Designing a minibinder against a plant annexin

The target is an annexin from a flowering plant (Mesangiospermae), possibly a single domain of the protein. The site is a mostly helical surface that mixes nonpolar side chains with lysines and arginines.

Target sequence: MLHGAIRKKEFGHEEIVRILSTRSKSQLIATFSRYKDEHGCSITKHLKEDSANKYQTALRATIRCITDPQKYYEKVIRHALAKSGTDEDALTRVIVTRAEKDLREIKELYFKRNSVTLDQAVAKETSGHYQALLLTLLMKLMNE

Starting binder, 63 residues: MRREEILRRIYEALEEASPEERRLARFFLDQILPYLDDEDDEEADRALIAILEIAEEAARRAR

In silico complex, binder last:
């Protein structure tokens, strides 16, 4: 259904609107992951960058935001480290869940936005065995 | 046009549109808005313009 609507360029189509506007972010992520598994490419591959179609342009940006959340995870980490007493639950959740996915990209964005490395910020704001665990995960870069 | 001016115009157009007709533009805006920290993101800029056009179309339909 979604694939067919994209091929027909019916981006003002009620079913597209219904899918996007009535589903949670996690449902949309699952939908787009399934699309990639079934079709061998991201749904955004079929959406032209710089399209004159306002619906296609807005849809592409929306999908990019919900399927590539490095900016969100960087914000969560930044706020966790800025809090007095450090929000360890948030910090741990992001670093642990992203360590073997896209933590490298999140570290790069953190440095771009904050002018210090995430490694340095964690070392400054944590101590003991907890710090050692986090730094080990941060040093566990891509195996490729 | 600056992002602040574009956003202001979007909110104005959404207020003029009926609740039913503003839904799509509001949905797109809500998904993109948290990610507008990067001033160098040209796709985000194009998306904001597109959302403005959708919102203004919805406002015109309400007249």
């Amino acid at each position: 259904m979604l694939h067919g609507a994209i091929r027909k360029k019916e981006f003002g189509h009620e079913e597209i609107v219904r899918i996007l506007s009535t589903r949670s972010k996690s449902q949309l992520i699952a939908t787009f992951s399934r699309y990639k598994d079934e079709h061998g490419c991201s749904i955004t591959k079929h959406l032209k960058e710089d399209s004159a179609n306002k619906y296609q342009t807005a849809l592409r940006a929306t999908i990019r935001c919900i399927t590539d959340p490095q900016k969100y995870y960087e914000k969560v980490i930044r706020h966790a480290l800025a809090k007095s007493g450090t929000d360890e639950d948030a910090l741990t959740r992001v670093i642990v869940t992203r360590a073997e996915k896209d933590l490298r990209e999140i570290k790069e964005l953190y440095f771009k936005r904050n002018s210090v490395t995430l490694d340095q910020a964690v070392a400054k704001e944590t101590s003991g065995h907890y710090q050692a665990l986090l730094l080990t995960l941060l040093m566990k870069l891509m195996n490729e | 046009m600056r992002r602040e001016e574009i956003l202001r115009r979007i909110y104005e157009a959404l207020e003029e549109a009926s609740p039913e007709e503003r839904r799509l533009a509001r949905f797109f805006l809500d998904q993109i808005l948290p990610y507008l920290d990067d001033e160098d993101d040209e796709e985000a800029d194009r998306a904001l313009i597109a959302i403005l056009e959708i919102a203004e179309e919805a406002a015109r339909r309400a007249r």

Everything said here about structures and binding comes from computational prediction, with nothing measured. Residues belong to the binder unless marked as the target's.

At the start, L24, F27 and F28 in binder helix 2 cover a patch that includes target V17, L20, A58 and L59. The following loop and helix 3 make salt bridges with target K71, R64 and K54, among others. Each design is made from, and compared with, the incumbent, meaning the best design so far.

Problem 1. What does Q31A/I54V do to the starting binder?

Solution. Predicted affinity is lower. In helix 2, Q31 rests against target T62, which alanine hardly reaches. In helix 3, V54 still meets target K54 and Y55. The binder shifts, losing salt bridges from D41 and E43. Smaller side chains may loosen the fit, though neither mutation is isolated.

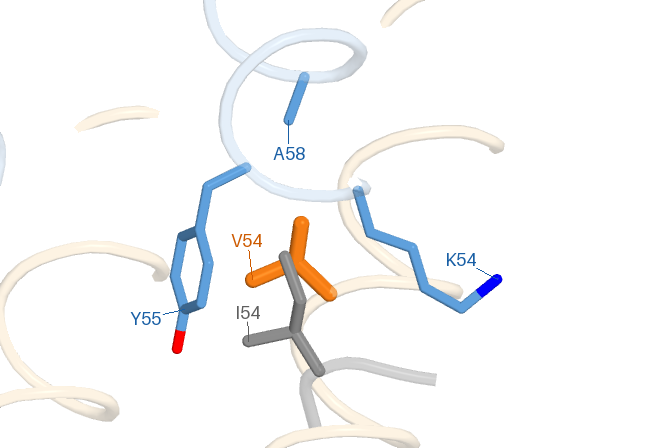
I54V, with the old side chain gray, the new one orange, and target K54, Y55 and A58 blue. The close-ups each come from a single predicted structure, whose polar contacts are dashed; the description keeps to bonds found in a majority of the models.

Problem 2. How does I32T/R46Y fare?

Solution. The pair is predicted to be strongly deleterious. In the incumbent, I32 in helix 2 touches target A61, and R46 in helix 3 pairs with target E49. The variant cannot be placed reliably, so its contacts are unknown, but tyrosine cannot supply arginine's positive charge.

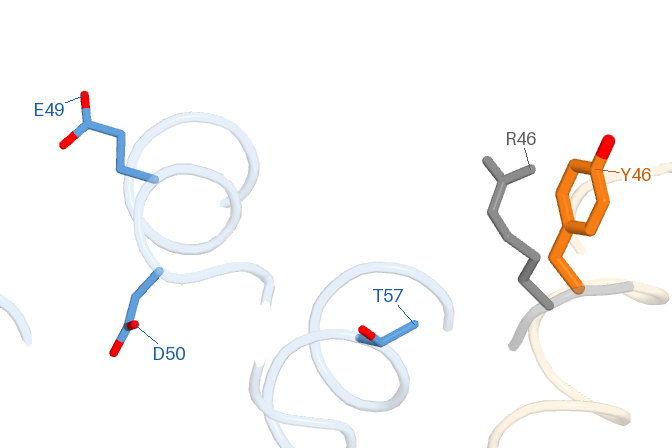
R46Y with target E49, D50 and T57.

Problem 3. What follows from I6R/A47G?

Solution. Predicted affinity falls. Position 6, in helix 1, has no stable target contact before or after, and position 47 only grazes the target. The binder shifts, and E57 loses its hydrogen bond to target Y55. Glycine may make helix 3 less stable.

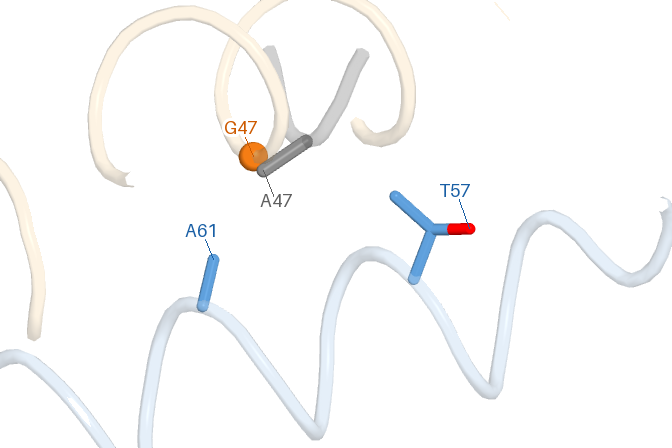
A47G with target T57 and A61.

Problem 4. What about I6R alone?

Solution. It is predicted to be deleterious even without the glycine. Neither side chain holds onto the target, yet salt bridges elsewhere, to target R64 and E49, disappear. Direct contacts do not explain this; I6 may support the binder's own fold.

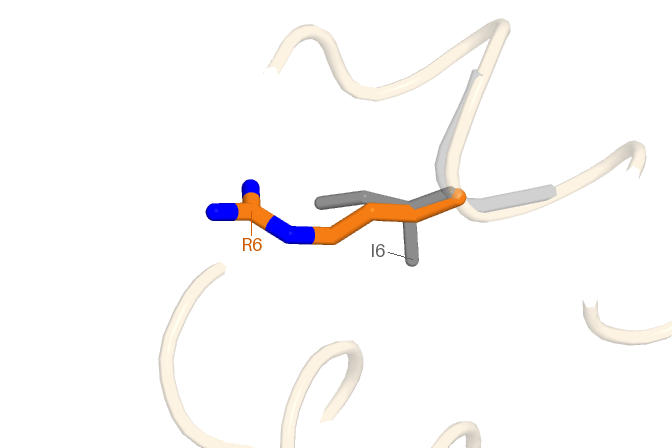
I6R, with the old binder laid onto the new pose and no target residue close enough to draw.

Problem 5. How does D37E/E53Y compare with the incumbent?

Solution. It has lower predicted affinity. D37, late in helix 2, forms a salt bridge with target K75, while E53 in helix 3 brushes target K54. The variant has no dependable pose, leaving open whether the longer acid or the new ring is responsible.

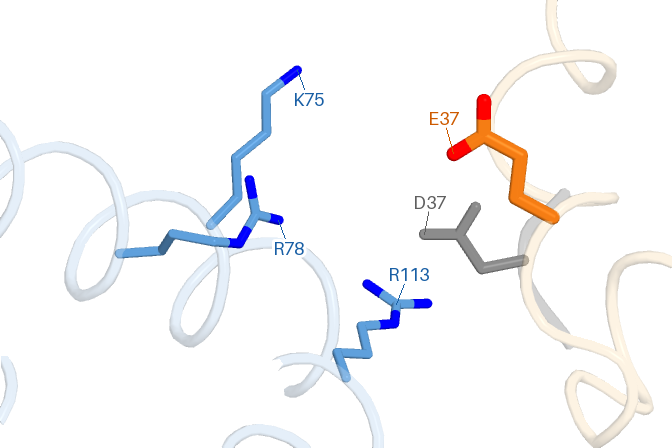
D37E with target K75, R78 and R113.

Problem 6. What is the effect of R46N?

Solution. The mutation is predicted to be deleterious. Arginine lies against target E49 and pairs with its charge, whereas the short, neutral asparagine only skims target T57. Losing that salt bridge is a plausible cost, and may also have mattered with R46Y.

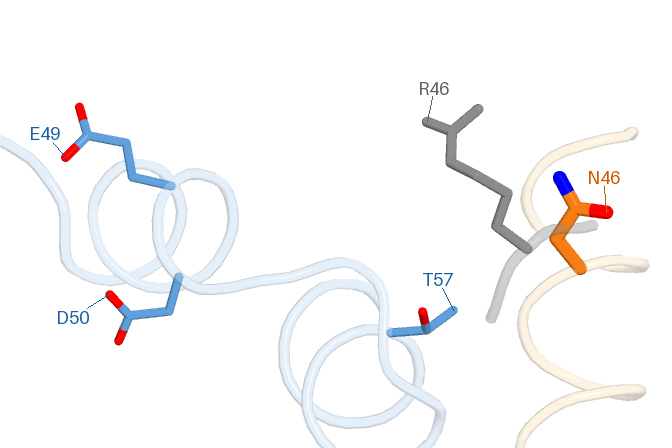
R46N with target E49, D50 and T57.

Problem 7. What happens with L24R/E57R?

Solution. Predicted affinity drops, and no reliable pose emerges. L24 normally sits against target V17 and Y55, a nonpolar setting that probably suits arginine poorly. E57, in helix 3, pairs with target K54, so reversing its charge could turn attraction into repulsion.

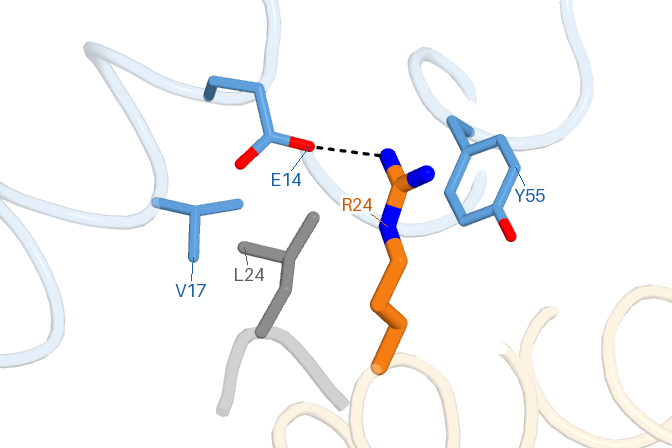
L24R with target E14, V17 and Y55.

Problem 8. What does I32T do by itself?

Solution. It is predicted to be neutral and is not kept. Threonine, branched like isoleucine, preserves the contact with target A61. The large loss in design 2 therefore seems to come from R46Y or from the combination.

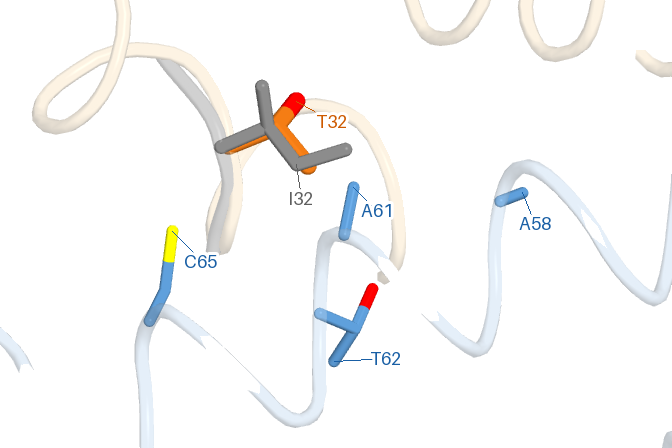
I32T with target A58, A61, T62 and C65.

Problem 9. How does Q31T fare?

Solution. Predicted affinity is about unchanged, so the incumbent stays. Threonine retains glutamine's contact with target T62 and adds target I66. Elsewhere, one salt bridge forms as another breaks, and the changes may cancel.

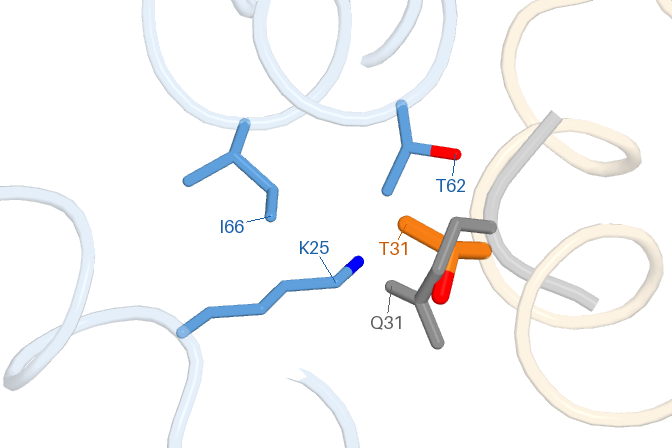
Q31T with target K25, T62 and I66.

Problem 10. What comes of F28M/Q31N/I32V, all in helix 2?

Solution. Together they are predicted to be deleterious. M28 keeps target A58 and T62 but gives up the ring's contacts with target L20 and L59. N31 adds a hydrogen bond to target K25, and V32 still meets target A61. Trimming three neighbouring side chains may cost more than the new bond returns.

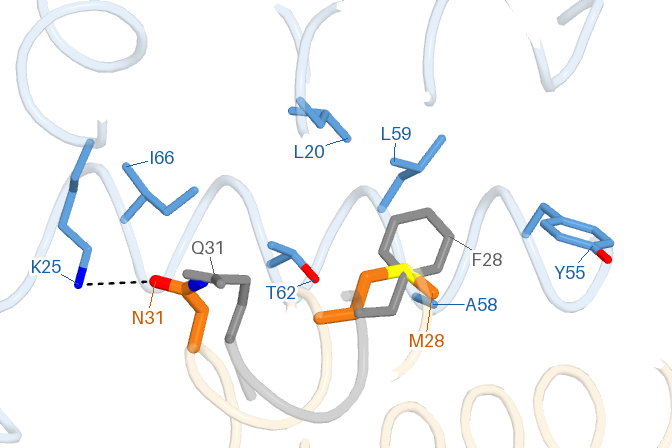
F28M and Q31N with target residues including L20, K25, A58, L59 and T62.

Problem 11. What does F28M/D38Y/E39P do?

Solution. Predicted affinity is higher, and this design becomes the incumbent. In the loop, D38's salt bridge to target K71 gives way to a tyrosine nestled among target Y72, Y73, V76, A90, R93 and V94, and the binder shifts. M28 again keeps target A58 and T62, while P39 just grazes target D87. Covering a largely nonpolar patch with a ring is the likeliest explanation, although D38Y is never tested alone.

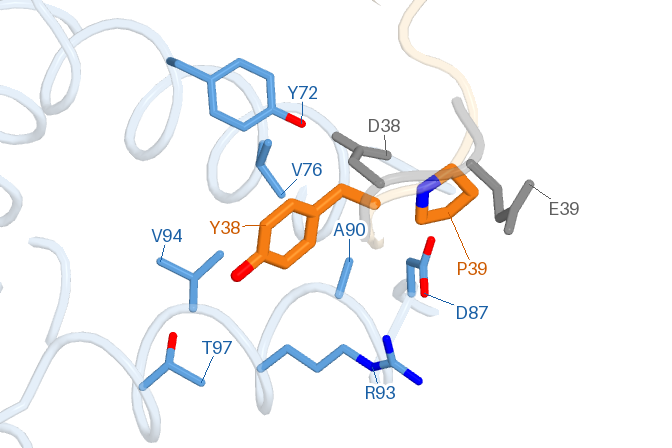
D38Y and E39P, with the old binder laid onto the new pose, near target Y72, V76, D87, R93 and V94.

Problem 12. How does I32D/R46K compare with this incumbent?

Solution. Its predicted affinity is much lower, and its placement is uncertain. In the incumbent, I32 lightly touches target A61, T62 and C65, and R46 now only brushes target T57. Since threonine was tolerated at 32, burying a charge there may be the trouble, but R46K could contribute.

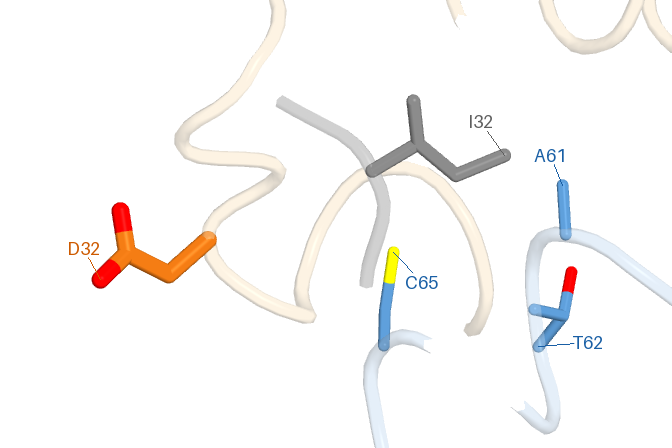
I32D, laid onto the earlier design's pose, with target A61, T62 and C65.

Problem 13. What is the effect of Y35D/Y38D/P39E?

Solution. The set is predicted to be strongly deleterious, and no trustworthy pose is found. It undoes both loop mutations and removes the helix 2 ring that lies against target C65, Y72 and Y73. Small, charged aspartates are probably poor substitutes for two tyrosines on this hydrophobic surface.

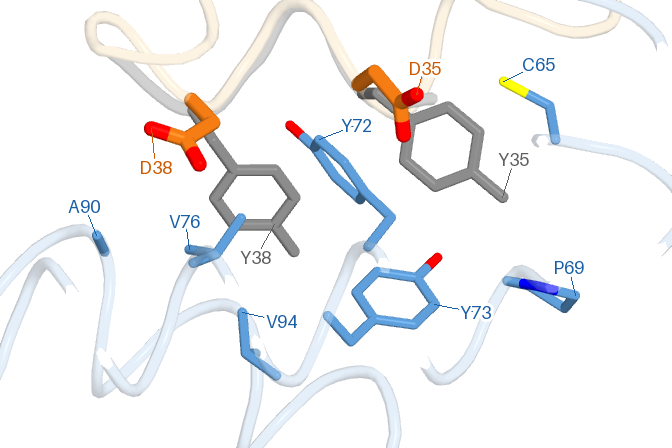
Y35D and Y38D, laid onto the earlier design's pose, near target C65, Y72, Y73, V76 and V94.

Problem 14. What follows from L24F/E57L?

Solution. Predicted affinity is lower. F24 extends leucine's contact with target V17 to target Y55 and L59. However, L57 loses both the salt bridge to target K54 and the hydrogen bond to target Y55, which may outweigh the added packing.

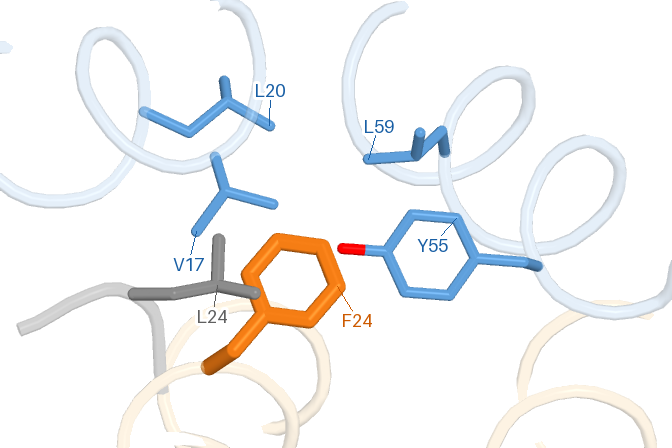
L24F with target V17, L20, Y55 and L59.

Problem 15. How does Q31M/D41F/E57L fare?

Solution. This combination is predicted to be deleterious. M31 exchanges target T62 for target K25, and F41 in the loop trades a salt bridge with target K75 for packing against target C65, P69 and Y72. The binder shifts, and Y35 leaves target Y72 and Y73. E57's polar contacts vanish again, making E57L a suspect without proving it the cause.

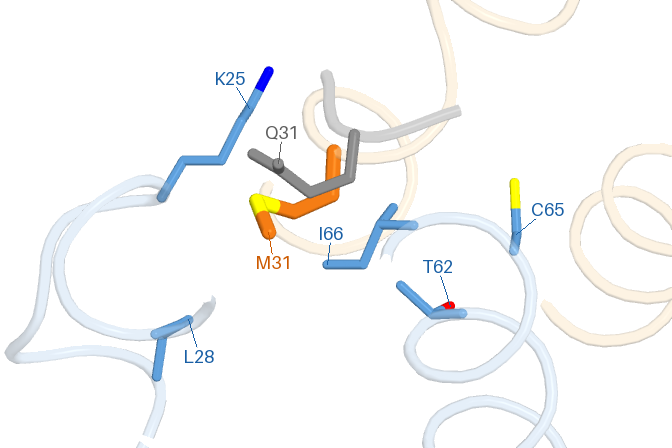
Q31M with target K25, L28, T62, C65 and I66.

Problem 16. What does E43W do in helix 3?

Solution. It is predicted to be beneficial and is carried forward. Glutamate forms salt bridges with target R64 and K75; tryptophan instead lies across target A61, R64 and C65. A broad ring can cover small nonpolar residues and arginine's hydrocarbon stem, which appears to be worth more here than the charge pairs. Contacts also rearrange elsewhere, with Q31 gaining a hydrogen bond to target K25.

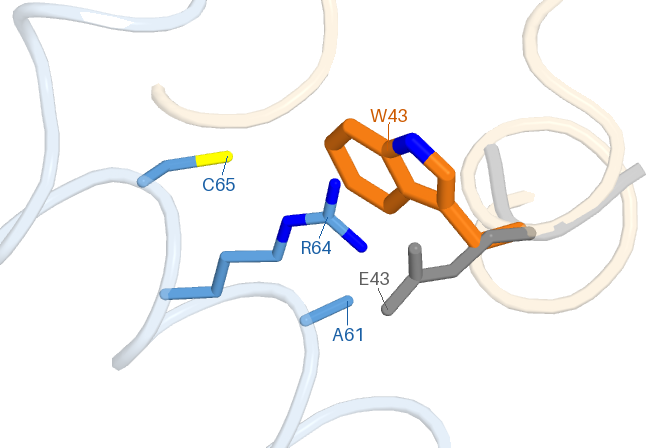
E43W, with the old binder laid onto the new pose, beside target A61, R64 and C65.

Problem 17. What happens with R23K/Y35F/R63Q?

Solution. Predicted affinity declines. Position 23 in helix 2 still grazes target S21, and the terminal position 63 has no lasting contact either way. F35 keeps target C65 and Y72 and adds target P69 and Y73, while P34 and Y38 lose some packing. These contacts do not clearly explain the result.

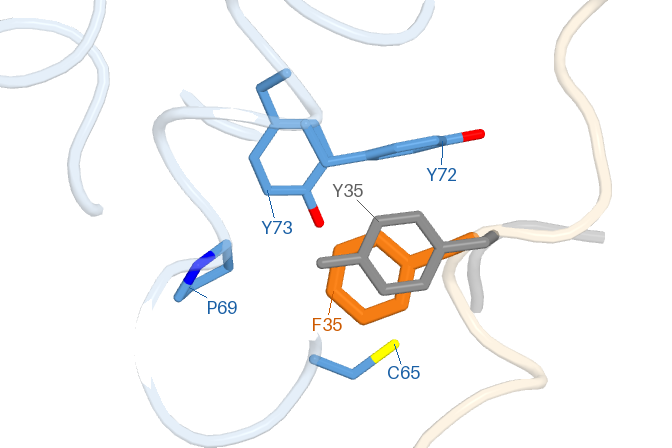
Y35F, with the old binder laid onto the new pose, beside target C65, P69, Y72 and Y73.

Problem 18. What comes of D41E/R61L?

Solution. The pair raises predicted affinity and joins the incumbent. D41 pairs with target K75, whereas the longer glutamate rests against target V76 and hydrogen-bonds to target H79. L61, in helix 3, gives up arginine's faint contact with target Y55. Elsewhere, Y35 regains target Y73, and binder R23 bonds to the backbone of target R23. The extra reach at 41 may help, but the mutations are not separated.

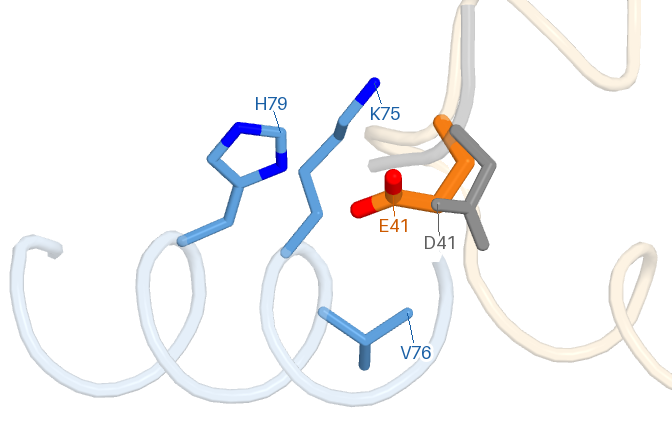
D41E, with the old binder laid onto the new pose, beside target K75, V76 and H79.

Problem 19. How does E20Q/D40S/I54L fare?

Solution. It is predicted to be strongly deleterious. Q20 in helix 2 gains only a glancing contact with target V17, and L54 meets target K54 and Y55 as isoleucine does. In the loop, S40 loses a salt bridge to target K83, though it also removes a like charge near target D87. E41 slips off target V76. A loosened loop may contribute, but the contacts do not fully explain so large a drop.

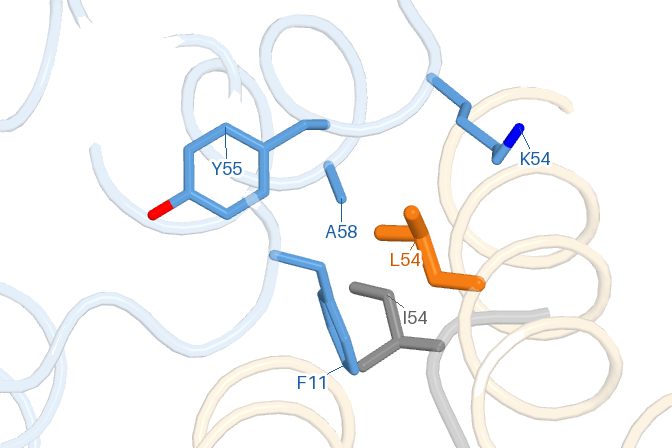
I54L with target F11, K54, Y55 and A58.

The best overall is design 18, which carries F28M/D38Y/E39P/D41E/E43W/R61L. Its predicted affinity is much higher than the starting binder's, and its interface is modelled with confidence.

Final sequence: MRREEILRRIYEALEEASPEERRLARFMLDQILPYLDYPDEEWADRALIAILEIAEEAARLAR

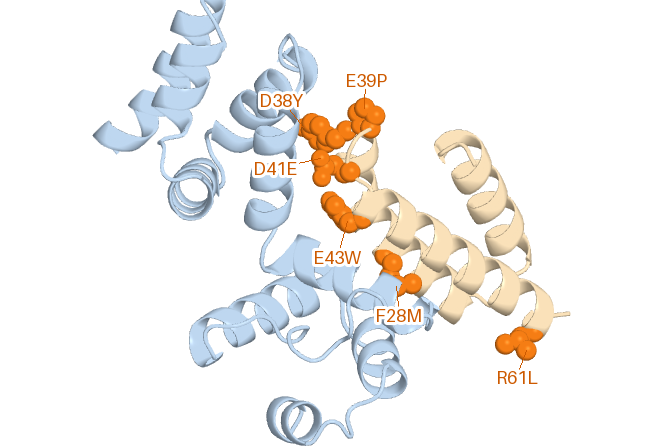
The whole final complex, with the target pale blue, the binder pale orange, and side chains that differ from the start as orange spheres.

Against this target, the predictions favor a run of nonpolar and aromatic side chains. L24, F27 and M28 cover the surface around target L20, A58, T62 and I66. Y35 and W43 lie around target C65 and Y72, and Y38 reaches target V76, A90, R93 and V94. Of these, only tryptophan at 43 has its predicted benefit shown in isolation. A50 and I54 continue the packing at target K54, while positions 31 and 32 each tolerate threonine in the starting binder.

Around this core, the predictions favor acids with specific partners: D40 with target K83, E41 with target H79, and E57 with target K54 and Y55. They argue against charges at 24, 32, 35 and 38, against losing the acids at 40 and 57, and against arginine at 6, away from the interface. Most of these warnings come from combined mutations and remain inferences. Added hydrophobic contact does not always raise predicted affinity, so new rings are best tried with the existing aromatic packing and these acids left in place.